Researcher: The target is a PqqD family protein from a Xanthomonadales bacterium: MYQINPKVLKTPVEDGKILLLEPKTGMYYELDETSCHIFQLLSQGETSESIVQKLVENYDVSNHQAEEDYQLFLQQLIEKNIVFEG

The starting binder is a nanobody, numbered sequentially along its chain: QVQLVESGGGLVQAGGSLRLSCAASGRTSDIQLMGWFRQAQGKEREFVATIILRNGNTYYTNSVKGRFTISRDDATNTVYLQMNSLKPEDTAIYYCAAPNIVVLRLGGEGKSHDYWGQGTQVTVSS

Here is the predicted structure of the unmutated complex.
Amino acid sequence: MYQINPKVLKTPVEDGKILLLEPKTGMYYELDETSCHIFQLLSQGETSESIVQKLVENYDVSNHQAEEDYQLFLQQLIEKNIVFEG
Amino acid sequence: QVQLVESGGGLVQAGGSLRLSCAASGRTSDIQLMGWFRQAQGKEREFVATIILRNGNTYYTNSVKGRFTISRDDATNTVYLQMNSLKPEDTAIYYCAAPNIVVLRLGGEGKSHDYWGQGTQVTVSS
Repeated sequence: MYQINPKVLKTPVEDGKILLLEPKTGMYYELDETSCHIFQLLSQGETSESIVQKLVENYDVSNHQAEEDYQLFLQQLIEKNIVFEG
Repeated sequence: QVQLVESGGGLVQAGGSLRLSCAASGRTSDIQLMGWFRQAQGKEREFVATIILRNGNTYYTNSVKGRFTISRDDATNTVYLQMNSLKPEDTAIYYCAAPNIVVLRLGGEGKSHDYWGQGTQVTVSS
């Protein structure tokens, strides 16, 4: 399962977004409202399957599109050292 | 291209204050936020404070909350770090930075560009 890197600083910003700072690289990342929801679900231990189903239920997106978008987003979180597979 | 020039560092006794300045010049329309980082000898660089230029929101690392204030002068593209109640553990090289925010969203990411100053030494004696 995936875990949030505890060294990443998280700061809420307006409109339901979160600003993340990876302190090793000094890189700033912004999660929009939808991505914040996915990030929160990951931090709570939700499975990828459950997260994709919630995307389909709450947004205007097909299952195939939700899976593809989620996997790209997840891959970015891993590559940016924000999330790791435990 | 953007240039960042820090000033205001120096030697100060514990409990004292310093004000750091960071002047941005060049194509400043590319800057979305400005911030301060610091690096103590033998340690990794750490985040200190940031200000989002579009809306003025500020964020601080926990160890400086209540003691440090980041601010900006919109007219001059200059950002300040007011450092009060300084402690020996605040001793570090302080870097001004103008990183772009990389938007991470479903389906991928946007571009990023970073600008950094050369640093200014702050030394807090006990």

What does the site look like?

Modeller: It spans the target's strands, including L9, L19, L21 and G26 to L31, nearby loops, and helices bearing S35, I38, D69, F73, Q76 and K80. All structures and effects here are computed, not measured. The starting nanobody has no reliably modelled pose.

Researcher: What comes of changing the binder with L33H in CDR1, Y59F in CDR2, and I101R and L104Y in CDR3?

Modeller: That mutant is predicted to diminish binding. Neither it nor the start docks convincingly, so contacts cannot explain why. The start remains the running best.

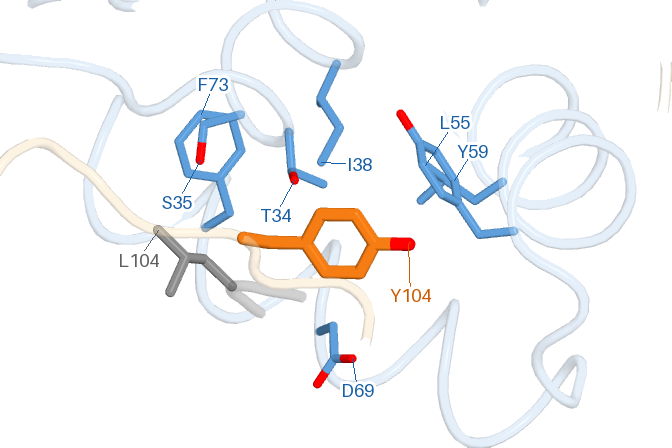
L104Y near target S35, I38 and F73, with the old binder laid onto the new pose, the old side chain gray, the new orange and the target's residues blue. Throughout, dashed lines are the polar contacts of just the one model drawn; the discussion ignores those that don't recur across predictions.

Researcher: And N57S, in CDR2?

Modeller: Predicted binding is essentially unchanged. Shortening this polar side chain leaves the pose uncertain, and the change is not kept.

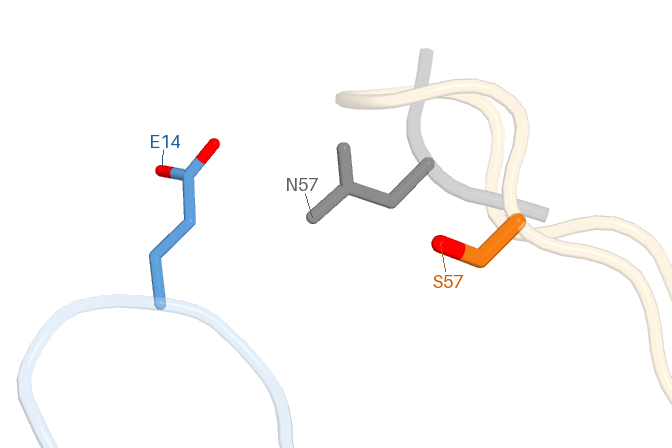
N57S beside target E14.

Researcher: What about L33V?

Modeller: It is predicted to boost binding. A confident pose emerges, with V33 against target Y28. The shorter, still nonpolar side chain may leave room for that ring to settle. This becomes the running best.

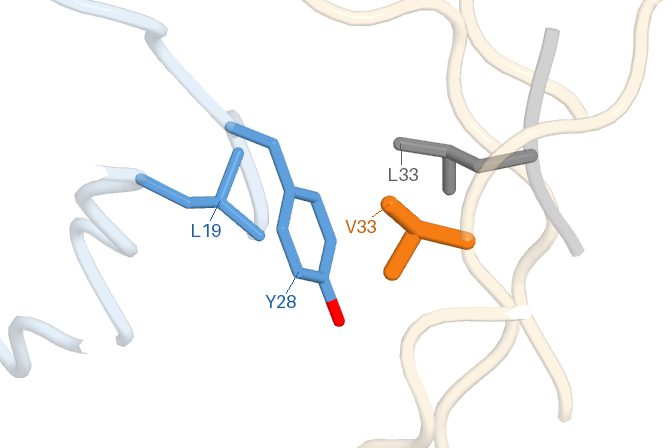
L33V with target L19 and Y28.

Researcher: How do T50G and R54T in CDR2 fare with L104F and S112N in CDR3?

Modeller: Together they are predicted to diminish binding, and the pose becomes unreliable. In the running best, T50 hydrogen-bonds to target Y28, R54 forms a salt bridge with target E14, and L104 nestles against target Y29, L31 and K80, while S112 only grazes target M27. Losing the hydroxyl, losing the charge or enlarging the leucine could each be responsible.

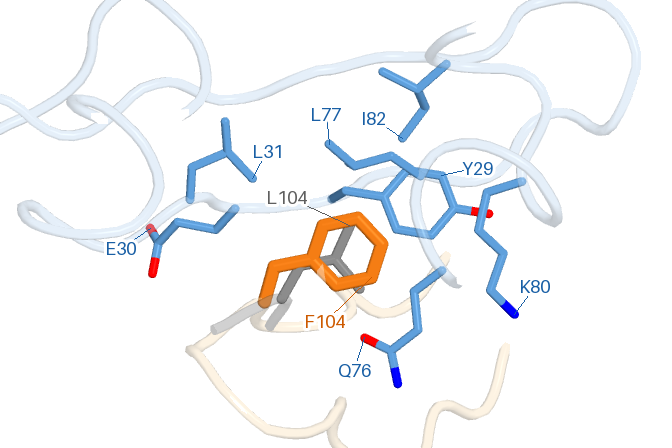
L104F among target Y29, L31, Q76 and K80.

Researcher: Take V33E and Y59F, plus P99L and E109S in CDR3.

Modeller: The prediction is diminished binding, with no dependable pose. Binder V33 and P99 both lean on target Y28, Y59 on target L9, and E109 pairs with target K80. The mutant puts a charge beside an aromatic ring and removes one from a salt bridge, either of which could be costly.

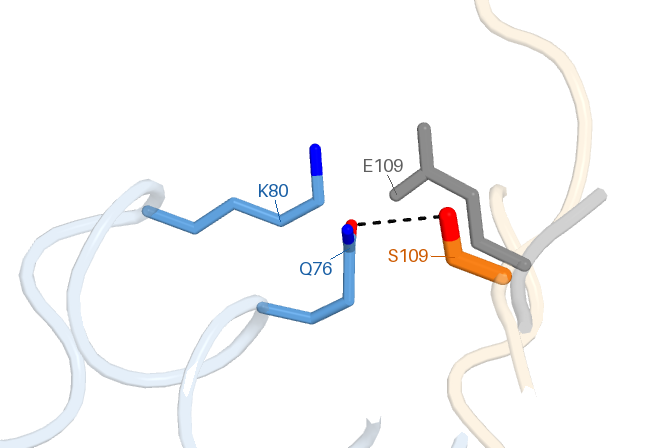
E109S with target Q76 and K80.

Researcher: What of P99Y, V102I, L106P and S112T, all in CDR3?

Modeller: These are predicted to boost binding greatly, giving a new running best. Where P99 touched target Y28, Y99 lies against target M27 and hydrogen-bonds to the backbone of G26. I102 keeps the valine's backbone bonds to target Y28 and E30, pairing like an extra strand. P106 retains the leucine's contacts with target I38 and D69 but trades F73 for T34, and T112 makes no lasting contact.

Elsewhere, binder I52 reaches target Y28, Y59 reaches target L21, and framework F47 leaves L21 to replace F37 at target G26. Tyrosine's new bond and proline's stiffness may both help, but this mutant cannot separate them.

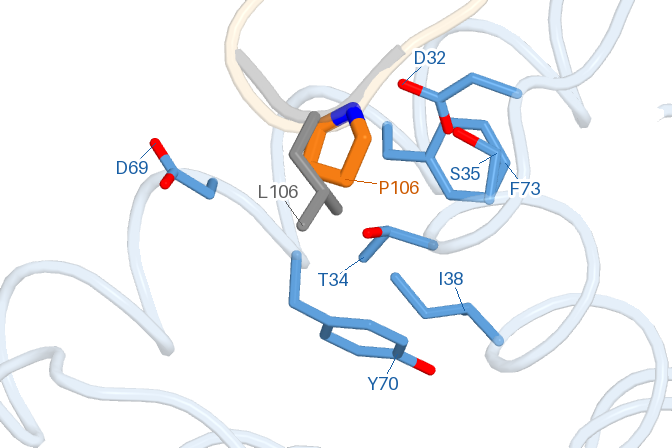
L106P by target T34, I38, D69 and F73.

Researcher: Suppose we add Y99W and I102V.

Modeller: Binding is predicted to diminish. W99 still touches target M27 but, lacking tyrosine's hydroxyl, loses the bond to G26. V102 preserves the backbone pairing, while binder L104 slips off target Q76. The missing bond is a plausible cause, though not an isolated one.

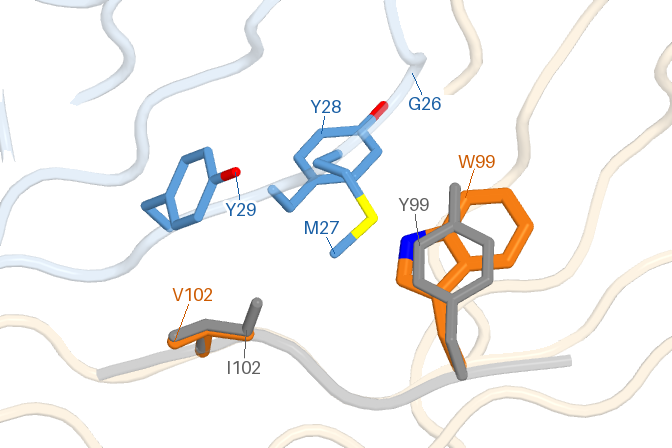
I102V and Y99W along target G26 to Y29.

Researcher: How about V33W with E109Y?

Modeller: The pair is predicted to diminish binding sharply, and no trustworthy pose remains. Tryptophan may be too large for valine's place against target Y28, and tyrosine cannot reproduce glutamate's salt bridge with target K80.

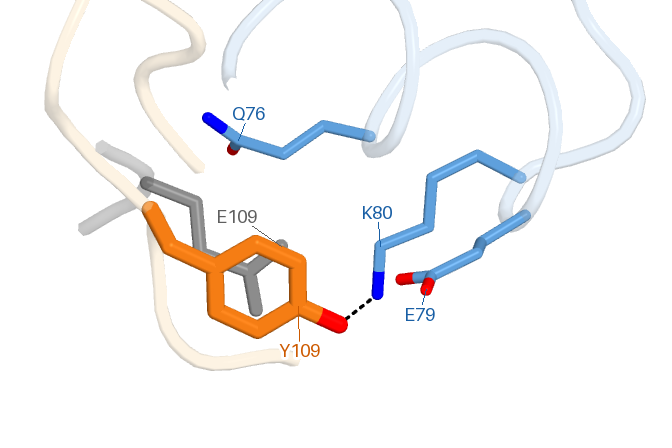
E109Y near target Q76, E79 and K80.

Researcher: And I102H with L104Y?

Modeller: They are predicted to diminish binding greatly, and the pose shifts. H102 merely brushes target E30, giving up isoleucine's backbone pairing and its contact with Y29. Y104 adds a backbone bond to target D32 but loses leucine's contacts with L31 and F73. Binder I52 and Y59 also leave target Y28 and L9, respectively. The rings seem to fit this groove less well than branched aliphatic side chains.

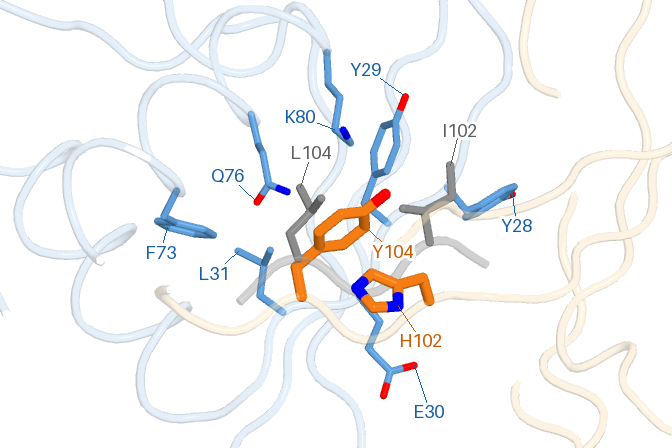
L104Y and I102H with target Y28 to L31, F73 and K80.

Researcher: What does I101F do alone?

Modeller: It is predicted to diminish binding by a wide margin. Binder I101 sits among target L19, Y28, Y29 and E30. Phenylalanine loses Y29, and further along CDR3 both L104 and E109 lose their packing against target Q76. Both side chains are hydrophobic, so shape probably matters: the ring may nudge the loop out of place.

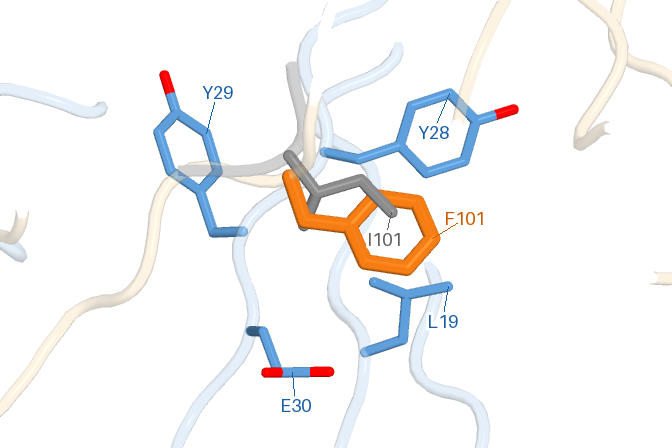
I101F among target L19, Y28, Y29 and E30.

Researcher: Consider T50I and Y59E in CDR2.

Modeller: Here binding is predicted to diminish steeply, without a credible pose. Isoleucine cannot make threonine's hydrogen bond to target Y28. Glutamate brings a charge where binder Y59 covers target L9, L21 and Y28, a largely nonpolar patch.

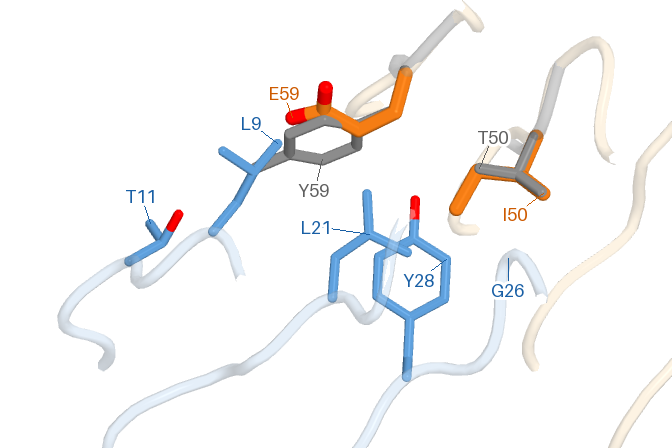
Y59E and T50I near target L9, L21 and Y28, with the mutant laid onto the earlier design's pose.

Researcher: What happens with T50F, I101Y, V103R and E109T?

Modeller: This set is predicted to diminish binding heavily, leaving the pose unresolved. Rings replace binder T50 and I101, both neighbours of target Y28, and may crowd it. The charge that pairs with target K80 goes too. Binder V103 hardly meets target E30, so arginine's role there is unclear.

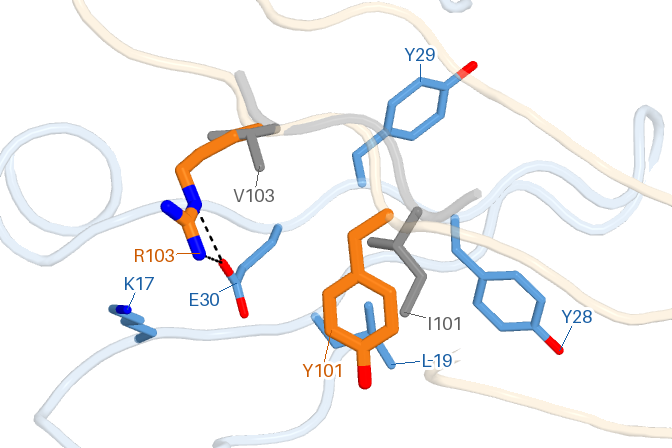
I101Y and V103R near target K17, L19, Y28 and E30.

Researcher: How does the combination V33I, T50G, Y99D and I102T do?

Modeller: It is predicted to diminish binding substantially, although a pose survives. I33 still meets target Y28, and T102 keeps the strand pairing. But G50 loses the hydrogen bond to Y28, and D99 holds neither target G26 nor M27. Binder N100 picks up a bond to G26 and R54 a salt bridge with target E14, apparently too little to compensate.

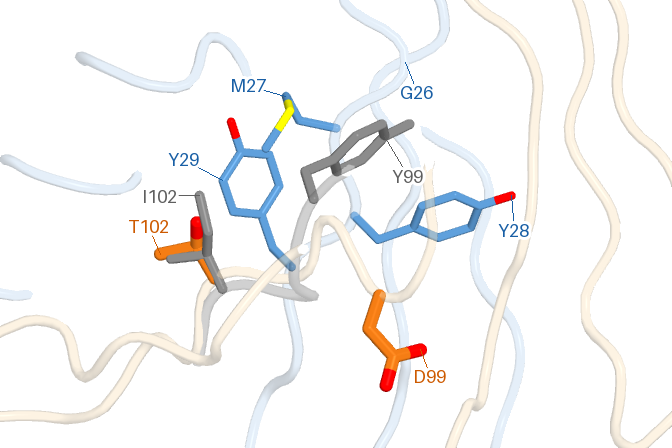
I102T and Y99D beside target G26 to Y29.

Researcher: And V33S, Y59D, Y99K and P106Q?

Modeller: Binding is predicted to diminish drastically, with no settled pose. Polar or charged side chains replace ones resting on target Y28, L21, M27 and I38, respectively, so lost nonpolar packing is a reasonable suspect.

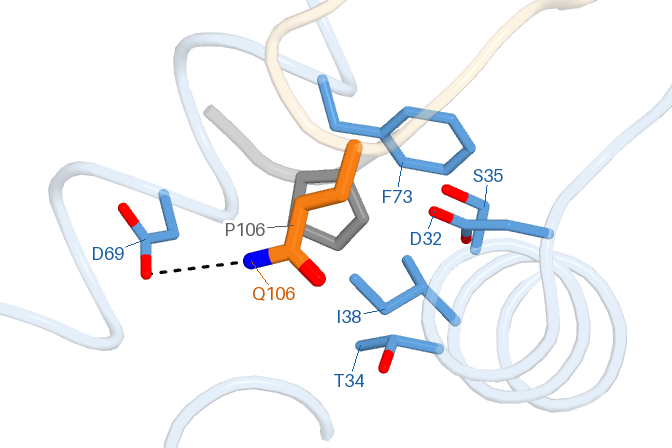
P106Q near target T34, S35, I38 and D69.

Researcher: What about Y59D with L104M, P106S and G107K?

Modeller: A large drop in binding is predicted. D59 gains a hydrogen bond to target Y28 but leaves L9. M104 keeps leucine's packing and adds target L77, while the backbone bond to target S35 passes from binder position 104 to S106. That serine gives up proline's packing on the target's helices, and K107 loses glycine's backbone bond to target D69. Binder E109 also leaves target Q76, so a looser hold on the helices may contribute.

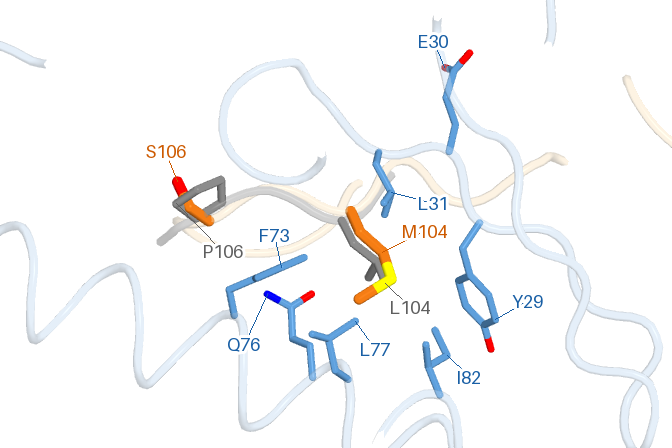
L104M and P106S near target Y29, L31, F73 and L77.

Researcher: Take Y59F, Y99R, L104F and E109N together.

Modeller: They are predicted to diminish binding severely, and the pose is no longer dependable. The binder loses the tyrosine that bonds to target G26 and the charge facing target K80, and puts a ring in leucine's place by target L31. Y59F removes only a hydroxyl, but its share is unknown.

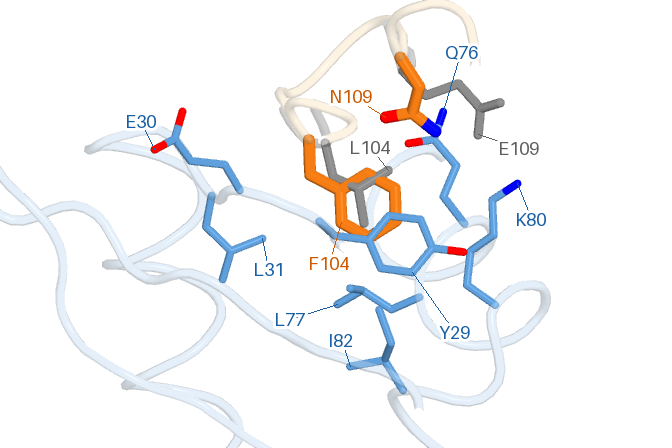
L104F and E109N with target L31, Q76 and K80.

Researcher: What do G110P and T112E do in CDR3?

Modeller: They are predicted to boost binding, and both join the running best. Neither old residue has a stable target contact, whereas P110 rests on target Q76 and E112 forms a salt bridge with target K80. Binder R105 also pairs with target D32, and P106 reaches target F73. These gains seem to outweigh binder G107 losing its bond to target D69 and E109 leaving target Q76. Proline may also steady the loop, though neither change is assessed alone.

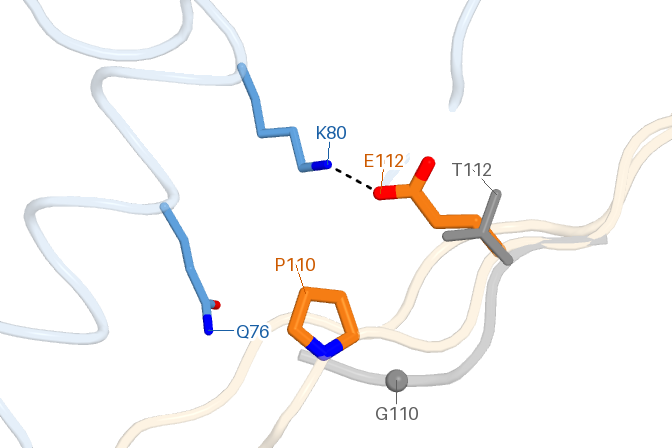
G110P and T112E with target Q76 and K80.

Researcher: And Y99G by itself?

Modeller: It is predicted to diminish binding dramatically, and the pose becomes uncertain. Glycine has no side chain to cover target M27 or reach the backbone of G26, and may also make CDR3 floppier. This suggests that Y99 is an anchor.

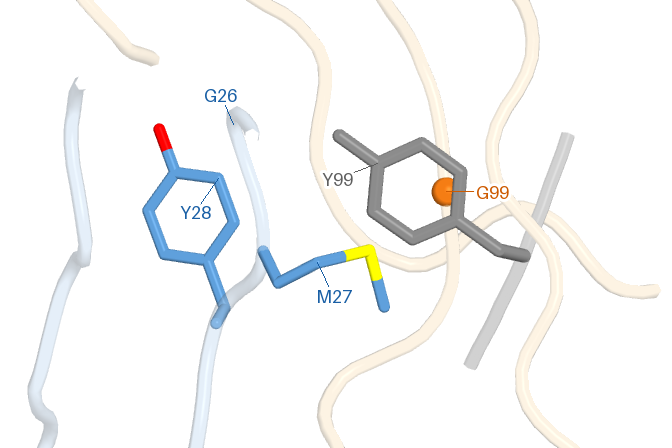
Y99G by target G26, M27 and Y28.

Researcher: What about Y59H?

Modeller: Predicted binding stays about level. Histidine keeps tyrosine's contact with target L21 but loses L9, while binder F47 gains target T25. A smaller ring seems tolerable here, but the running best keeps Y59.

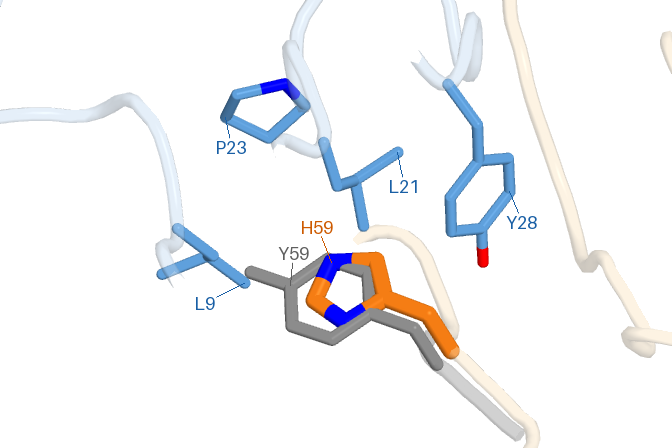
Y59H with target L9, L21, P23 and Y28.

Researcher: Which design is best overall?

Modeller: The one carrying L33V, P99Y, V102I, L106P, G110P and T112E, which has a confident modelled interface and is predicted to bind far better than the start: QVQLVESGGGLVQAGGSLRLSCAASGRTSDIQVMGWFRQAQGKEREFVATIILRNGNTYYTNSVKGRFTISRDDATNTVYLQMNSLKPEDTAIYYCAAYNIIVLRPGGEPKEHDYWGQGTQVTVSS

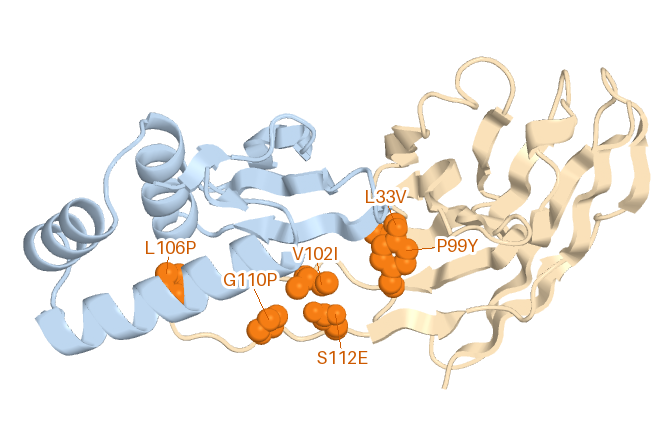
The final complex, target pale blue and binder pale orange, with side chains that differ from the start as orange spheres.

Researcher: So what does this target want from a binder?

Modeller: The predictions favor a CDR3 that pairs with the target's strand at Y28 to E30 through the backbone of binder I102 and L104, with branched aliphatic side chains at 101, 102 and 104. Around target Y28 they favor a compact valine at binder 33 and threonine's hydroxyl at 50. Tyrosine suits binder 99, reaching target G26 and M27, and tyrosine or histidine suits 59, over target L21. On the helical side, they favor binder prolines at 106 and 110, with E112 facing target K80 and R105 facing target D32.

They argue most directly against phenylalanine at binder 101 and glycine at 99. Rings at 33, 50, 102 or 104, and charges at 33, 59 or 99, also look worth avoiding, though that evidence comes from mutants with several changes.